Mutating a minibinder against an NAD(P)-binding protein

The target is an NAD(P)-binding protein from Mycena citricolor.

Target sequence: MTTTIQSFVVTGANQGLGFHTVHQIAQKPQTLVFLGARRISAAQEAIASLASDIHPTSAVLPVYMDLTKEETVKDAAVFVAAALKERGLSGLDALVNNAGIPTGTDLAIFATNVVGTLAVKNAFRPLLKQGGRIVNVSSLLGSQTLNQARPRVVPVAIYTTYAASKAALNNLVLQWAFEEEEAKSGIRVMALCPGHTTTAANAFSEHGAPPEETCKIIVDSAMGTPENGAFVDVKGATIPW

Starting binder sequence: SKFSSGSKNTAAQLLEIFQEFLNEVEEKFPDADDDDMTNAFELGLEYMVETAEKGEPVTVESIMKYVSS

Here is the predicted structure of the unmutated complex.
């Protein structure tokens, strides 16, 4: 019986939503998950922490990726291509763009959330199989519709640059979805907002859901057939652009 | 619209409070990664909006309590 390994790249995956996304995918049989992190030691530590709790037919490999350094992203794509070839795999089933930062200088926020994410997509797109997925972790703050409706009871300066960066990502997602439609590749490109998550490392707020729950929309999108060009919340409901 | 008359914070105070909140998250949680900081950021913002709508005061302590409870 021929069995097919499904393969995944997840950026920003050494902790938080990305880590739990990798974990849940690797708990399923016949998966190969590339755990991306901006420090290789962080990726190695994350993999060690989940090693006894993944499916015996699945594997997780560390990948160094600093979204602010395009060279590391290109090198990561070369590594992943080689690892796929070594295992007789024809390509990636999904790319999960999870890495992002909420604060910093305007340049740093855009360098990671927009330019770096574009660099990842460009480097890995040639590795995606027909019918693959590109899943992009965005935010409600990227919705111009919701931002217009938001009560102005706090200064918008708190979130101006972050919100702008996620709106830019949302537009990239639409453009990429149209490119794949024109190419007739079957590749589905979508954005999502994972909502609030209580992380294991920091036990943030009872008002967030556990990462095991909030990462499900990411896992389901990466492993399933999301609507091309969609922007959805944790329950799969449409968020207005 | 405008800040409600029941609010105890000015716009400048809210900006300063939010920045101090983020600094405190980084200090108290030195292992926090970008996902942790994004979660803290969005939860903290949600709290500030809800609290300001009720006309209640916002402090670094109240945001931290909400976010890290």
């Amino acid at each position: 019986m021929t069995t097919t390994i499904q393969s995944f790249v997840v950026t920003g995956a050494n902790q938080g939503l990305g880590f739990h996304t990798v974990h849940q995918i690797a708990q399923k049989p016949q998966t190969l998950v590339f755990l991306g992190a901006r420090r290789i030691s962080a990726a190695q530590e994350a993999i060690a922490s989940l090693a006894s709790d993944i499916h015996p037919t699945s594997a997780v490999l560390p990948v160094y990726m600093d979204l602010t350094k395009e060279e590391t992203v290109k090198d990561a794509a070369v590594f992943v291509a080689a690892a796929l070839k070594e295992r007789g795999l024809s390509g990636l089933d999904a790319l999960v763009n999870n890495a992002g930062i909420p604060t910093g200088t305007d340049l740093a926020i855009f360098a990671t959330n927009v330019v770096g994410t574009l660099a990842v997509k460009n480097a890995f797109r040639p590795l995606l199989k027909q019918g693959g997925r590109i899943v992009n972790v965005s935010s409600l703050l990227g919705s111009q519709t919701l931002n217009q409706a938001r009560p102005r009871v706090v200064p918008v300066a708190i979130y101006t640059t972050y919100a702008a960066s996620k709106a830019a990502l949302n537009n990239l997602v639409l453009q990429w979805a149209f490119e794949e439609e024109e190419a007739k590749s079957g590749i589905r490109v979508m954005a999502l907002c994972p909502g609030h998550t209580t992380t294991a490392a920091n036990a943030f707020s009872e008002h967030g859901a556990p990462p095991e729950e909030t990462c499900k929309i990411i896992v389901d999108s990466a492993m399933g057939t999301p609507e091309n060009g969609a922007f959805v919340d944790v329950k799969g409901a449409t968020i207005p652009w | 619209s405008k800040f409600s008359s029941g609010s105890k914070n000015t716009a400048a105070q809210l900006l300063e409070i939010f920045q101090e909140f983020l600094n405190e998250v980084e200090e108290k949680f030195p292992d926090a990664d970008d996902d942790d900081m994004t979660n803290a950021f969005e939860l903290g913002l949600e709290y500030m909006v809800e609290t300001a709508e009720k006309g209640e005061p916002v402090t670094v302590e109240s945001i931290m309590k909400y976010v890290s409870s």

All structures and binding outcomes here are model predictions, so experiments might show something different.

1. Our calculations indicate that the binder mutations Leu14→Phe and Glu42→Arg strongly disfavor complex formation relative to the template, meaning the best design so far, here the starting binder. In the template, Leu14 in helix 1 rests against target Val154 and Pro155, and Glu42 in helix 2 hydrogen-bonds to target Ser139 and Tyr162. The variant cannot be placed reliably on the target and is discarded. Arginine probably cannot replace a carboxylate that accepts hydrogen bonds from hydroxyls, although the bulkier Phe14 may also contribute.

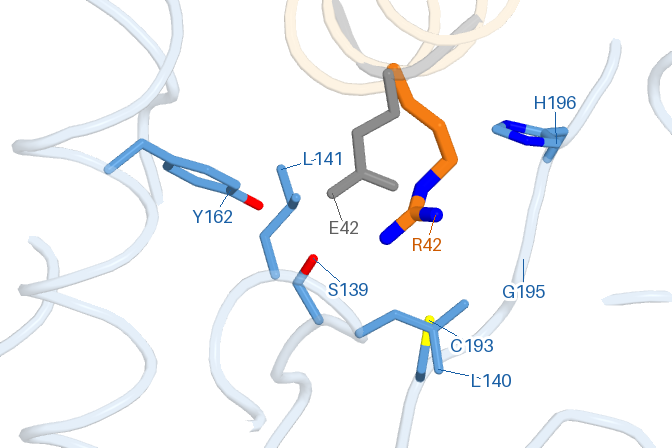
Glu42→Arg is overlaid on the template's pose near target Ser139, Tyr162 and His196, with the old side chain gray, the new one orange and target residues blue. Here and below, any dashes link polar atoms that lie close in one sampled model; the text follows the consensus of the predictions, so the two can differ.

2. Once Ser1→Asp and Phe29→Met are introduced, the predicted interaction persists essentially unaltered. Both positions lie in binder loops. Ser1 only grazes target Arg152, and Asp1, Phe29 and Met29 make no lasting contact, so there seems little to gain or lose. The template stays.

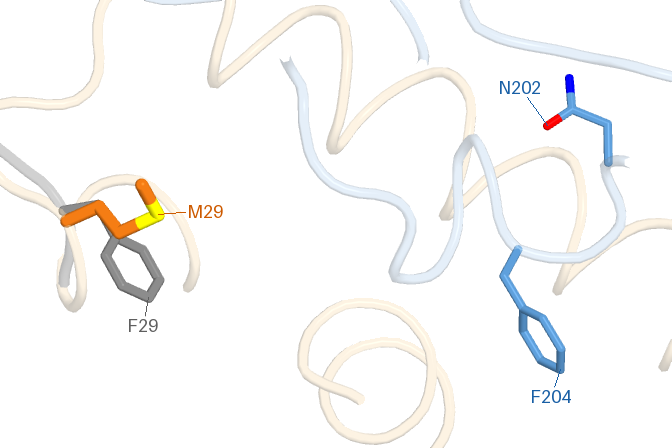
Phe29→Met is shown with target Asn202 and Phe204.

3. After Leu15→Met, Ala32→Leu and Glu42→His, predicted binding is worse than the template's, and the mutations are dropped. Leu15 in helix 1 normally touches target Pro155, Ala157 and Ile158, while loop residue Ala32 has no steady partner. The variant's pose is uncertain, but histidine plausibly fails to reproduce glutamate's bonds to target Ser139 and Tyr162.

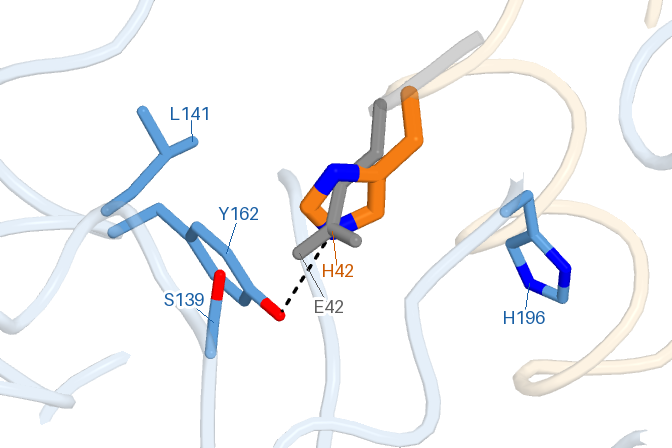
Glu42→His is shown with target Ser139, Leu141, Tyr162 and His196.

4. Phe3→Tyr with Leu15→Ile is expected to make the binder neither tighter nor looser. In the N-terminal loop, Tyr3 settles against target Val153, Val154 and Pro155, whereas Phe3 only brushes the target. Ile15 keeps target Pro155 but loses Ala157 and Ile158. The gain and loss may cancel, and neither mutation is kept.

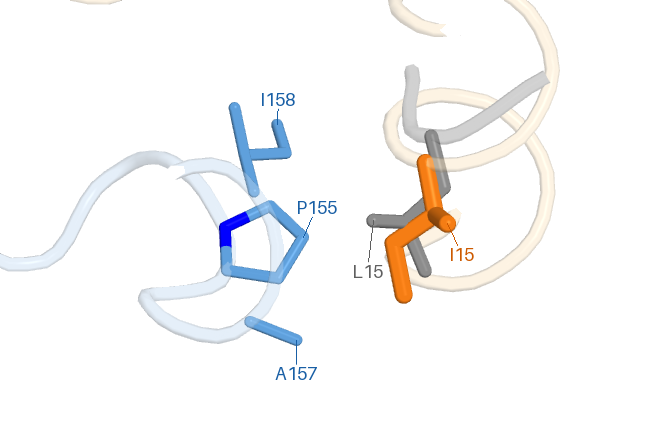
Leu15→Ile is shown with target Pro155, Ala157 and Ile158.

5. Glu46→Tyr with Val49→Gln, both in helix 2, is predicted to enhance affinity. Position 46 exchanges a hydrogen bond to target His196 for packing against it, which suits an aromatic ring. Position 49 trades nonpolar contact with target Val153 and Val154 for contact with Arg150 and a hydrogen bond to the Pro151 backbone, something an amide can offer and valine's side chain cannot. Binder Met37 loses touch with target Pro102. Either mutation could drive the gain, and both enter the template.

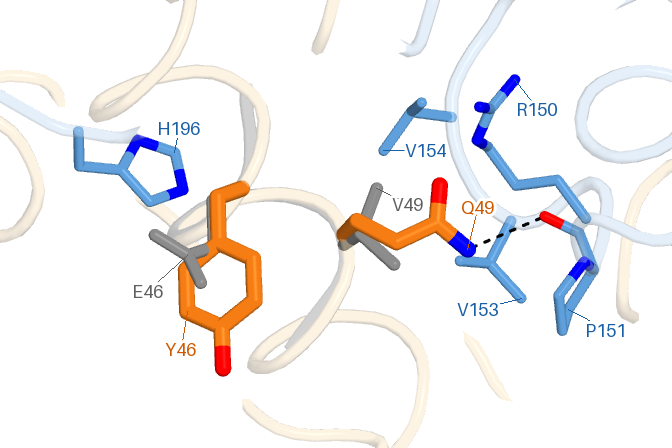
Val49→Gln and Glu46→Tyr are shown with target Arg150, Pro151, Val153, Val154 and His196.

6. If Leu15→Phe and Tyr66→Leu are introduced, the computed verdict for binding is impairment. Phe15 meets target Ala157 and Ile158, just as Leu15 does in the current template. In helix 3, however, Tyr66 lies against target His207, while Leu66 merely skims Ser205. Losing that ring contact is a plausible cause, though it is not tested alone. The template stands.

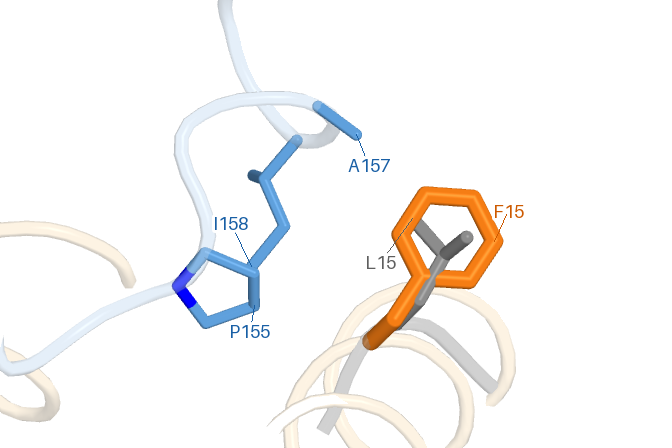
Leu15→Phe is shown with target Pro155, Ala157 and Ile158.

7. Calculations indicate that Phe3→Leu, Ser4→Asn and Glu42→Pro strongly disfavor complex formation, so none is retained. In this template, Phe3 covers target Val153, Val154 and Pro155, while Ser4 touches Val153 and forms a backbone hydrogen bond with target Arg152. No dependable pose emerges for the variant. Proline is the natural suspect, since it removes the carboxylate and tends to disrupt helices.

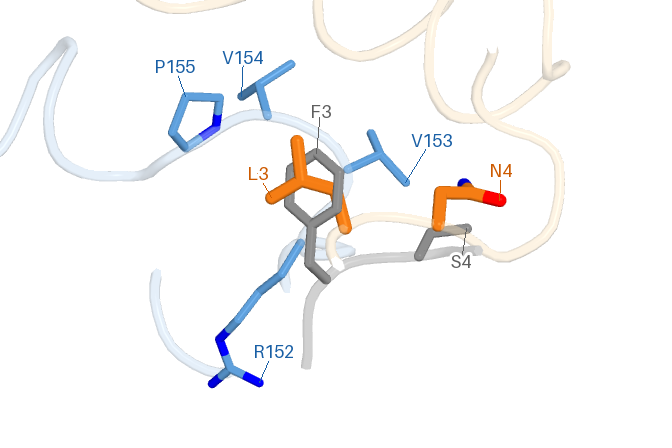
Phe3→Leu and Ser4→Asn are overlaid on the template's pose beside target Arg152, Val153, Val154 and Pro155.

8. Once Glu42→Asp and Tyr66→Arg are introduced, the modelled interaction weakens. Asp42 keeps the negative charge but loses the bonds to target Ser139 and Tyr162, suggesting that a side chain one carbon shorter cannot reach them. Arg66 finds no stable partner. Binder Phe41, Leu45 and Gln49 also lose contact with target Tyr162, Leu141 and Arg150, respectively. Both mutations are set aside.

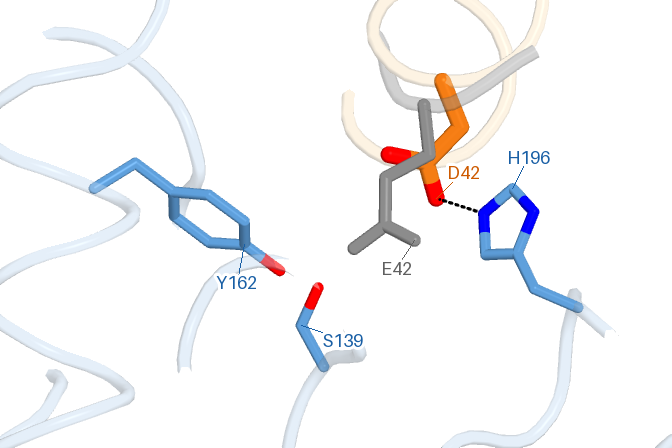
Glu42→Asp is shown with target Ser139, Tyr162 and His196.

9. After Glu53→Phe and Ser69→His, computed binding is on par with that of the template, which remains in place. Phe53 in helix 2 touches target Pro151 and Val153, as glutamate does. At the binder's C-terminus, His69 gives up serine's backbone hydrogen bond with target Glu206 for glancing contacts, while binder Met37 regains target Pro102. These small changes may offset each other.

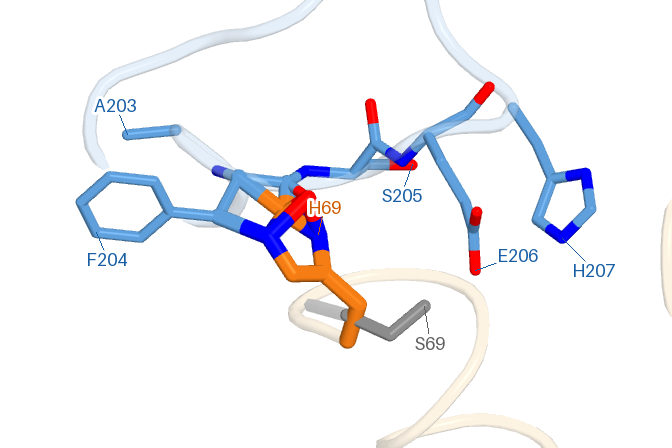
Ser69→His is shown with target Ala203, Phe204 and Glu206.

10. Asp35→Ser, Pro57→Ala and Ser68→Phe are expected to yield a tighter binder, and all are carried forward. Asp35 in helix 2 hydrogen-bonds to target Asn98 and the backbone of Leu17 and Gly18, whereas Ser35 only brushes target Gln15, Gly16 and Leu17. Position 68 in helix 3 loses its backbone bond with target Phe204, and loop position 57 has no steady contact either way. Binder Met37 recovers target Pro102, while binder Glu53 loses target Val153. These contacts do not explain the gain.

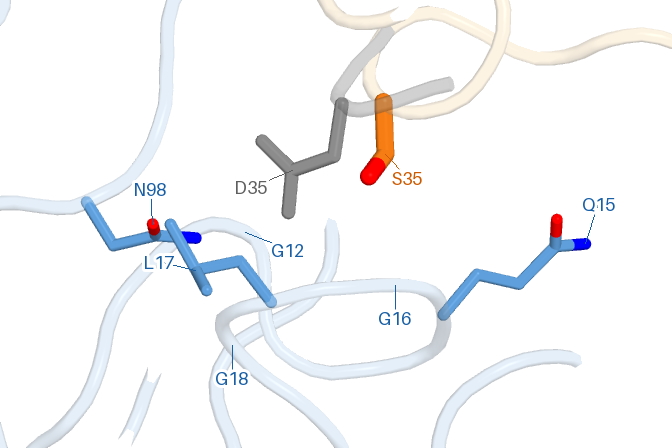
Asp35→Ser is shown with target Gln15, Gly16, Leu17, Gly18 and Asn98.

11. Glu42→Pro with Gln49→Met is predicted to reduce affinity sharply, leaving the template unchanged. Gln49 currently touches target Arg150 and Val154 and bonds to the Pro151 backbone, a bond methionine's side chain cannot donate. The variant's placement is too uncertain to read new contacts, and proline at position 42 could account for the loss by itself.

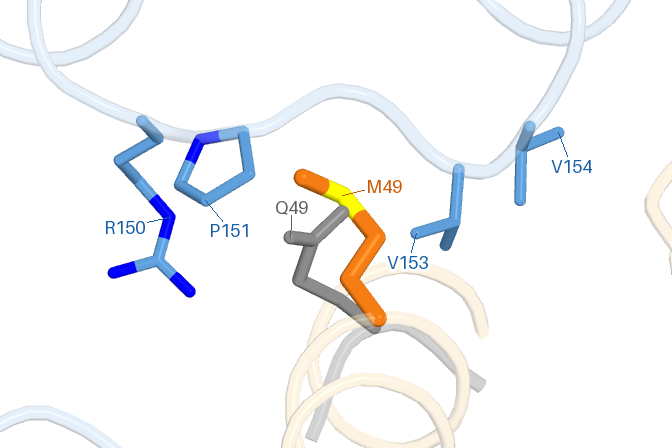
Gln49→Met is shown with target Arg150, Pro151, Val153 and Val154.

12. With Ala11→Asp and Leu43→Met, the predicted verdict for binding is improvement. Position 11 in helix 1 touches target Pro155 before and after. In helix 2, Leu43 scarcely reaches target His207, but Met43 lies against both His196 and His207. Binder Tyr66 and Val67 also gain backbone hydrogen bonds to target Ser205. Methionine's longer, flexible chain may fit these histidines better, though Asp11 could contribute too. Both join the template.

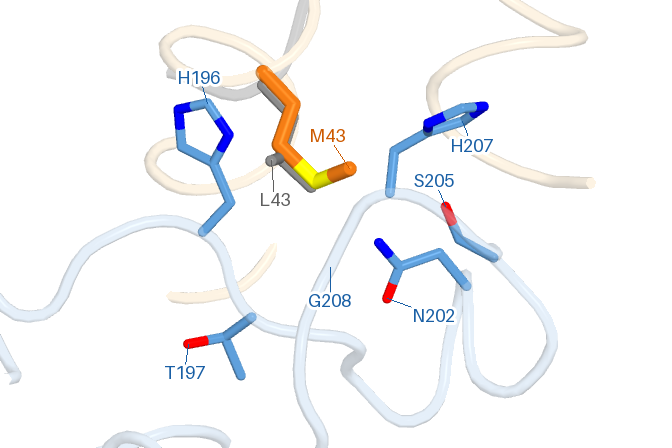
Leu43→Met is shown with target His196, Ser205 and His207.

13. Our calculations indicate that Glu42→Ala with Tyr66→Trp heavily disfavors complex formation, and the pair is rejected. Alanine's methyl group cannot hydrogen-bond to target Ser139 or Tyr162, and tryptophan might crowd the spot where Tyr66 meets target Ser205 and His207. Without a trustworthy pose, both explanations are inferences, though earlier trials point toward position 42.

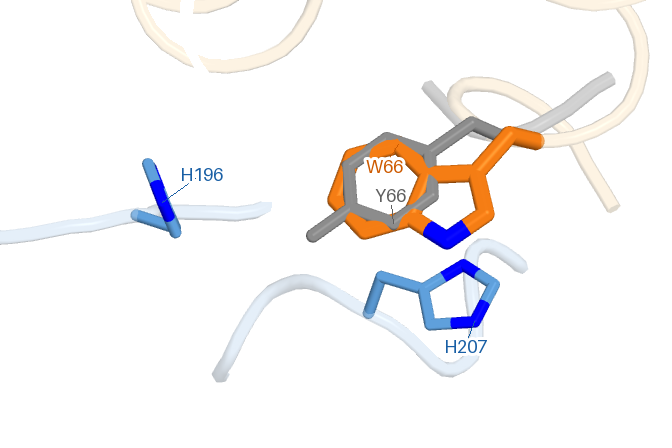
Tyr66→Trp is shown with target His196 and His207.

14. Once Asp34→Leu and Glu53→Leu are introduced in helix 2, the predicted interaction weakens. Leu34 keeps contact with target Ile101 and adds Gly100, but forfeits the salt bridge to target Arg38. Leu53 keeps target Pro151 and adds Val153. The binder shifts, forming new hydrogen bonds to the target backbone at Gly12 and Gly16 while losing those at Leu17 and Thr197. The added contacts may not repay the lost charge pairing, and the template is retained.

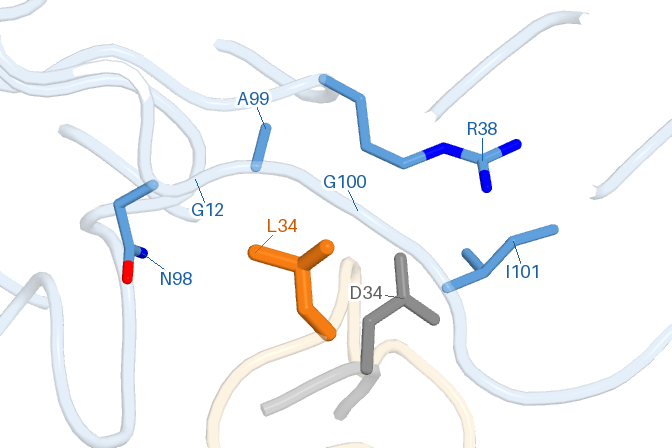
Asp34→Leu is shown with target Arg38, Gly100 and Ile101.

15. After Met43→Arg and Tyr66→Met, modelled binding roughly matches the template's. Arg43 replaces packing against target His196 and His207 with a hydrogen bond to the Gly208 backbone. Met66 still touches target His207 but lacks the bond to Ser205. The binder repositions, gaining contacts with target Gln15 while giving up others at Ala157, Thr197 and Ala201. The exchange appears even, and neither mutation is adopted.

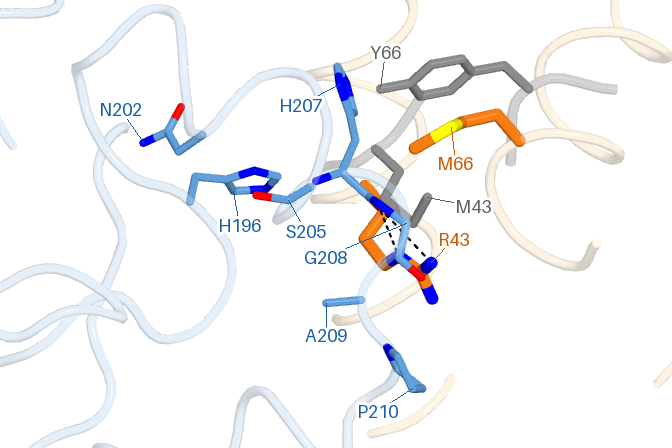
Met43→Arg and Tyr66→Met are shown with target His196, Ser205, His207 and Gly208.

The best design overall comes from trial 12 and carries Ala11→Asp, Asp35→Ser, Leu43→Met, Glu46→Tyr, Val49→Gln, Pro57→Ala and Ser68→Phe. It is predicted to bind far better than the starting binder, with a confidently modelled interface.

Final binder sequence: SKFSSGSKNTDAQLLEIFQEFLNEVEEKFPDADDSDMTNAFEMGLYYMQETAEKGEAVTVESIMKYVFS

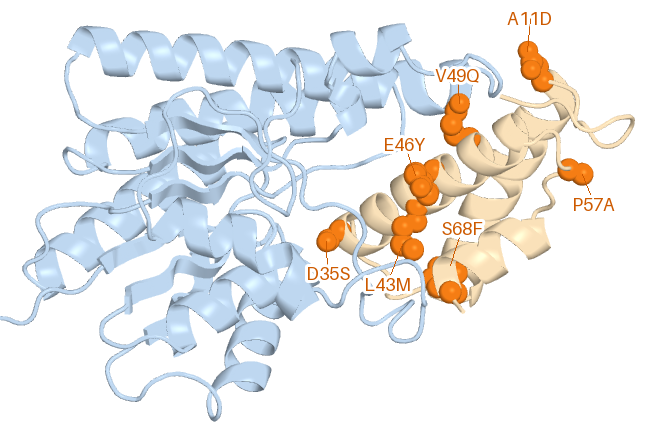
The final complex is shown with the target pale blue, the binder pale orange and side chains that differ from the start as orange spheres.

For this target, the predictions favor an interface built on binder helix 2, with glutamate at position 42 reaching target Ser139 and Tyr162. Every variant with arginine, histidine, proline, aspartate or alanine there fares worse. Each also carries other mutations, but the pattern suggests that both charge and length matter. An acidic residue at position 34, opposite target Arg38, also seems worth keeping.

Around these polar anchors, the favored design uses nonpolar and aromatic side chains. Binder Phe41 and Leu45 meet target Tyr159, binder Leu14, Leu15 and Phe18 cover the target stretch from Val154 to Ile158, and binder Met43, Tyr46 and Tyr66 lie against target His196 or His207. Binder Gln49 adds a hydrogen bond to the target backbone, and position 35 accommodates a small, neutral serine, although no gain is traced to a single mutation. The predictions argue against replacing Glu42 and, more tentatively, against removing the charge at position 34 or choosing a side chain at position 66 that loses contact with target His207.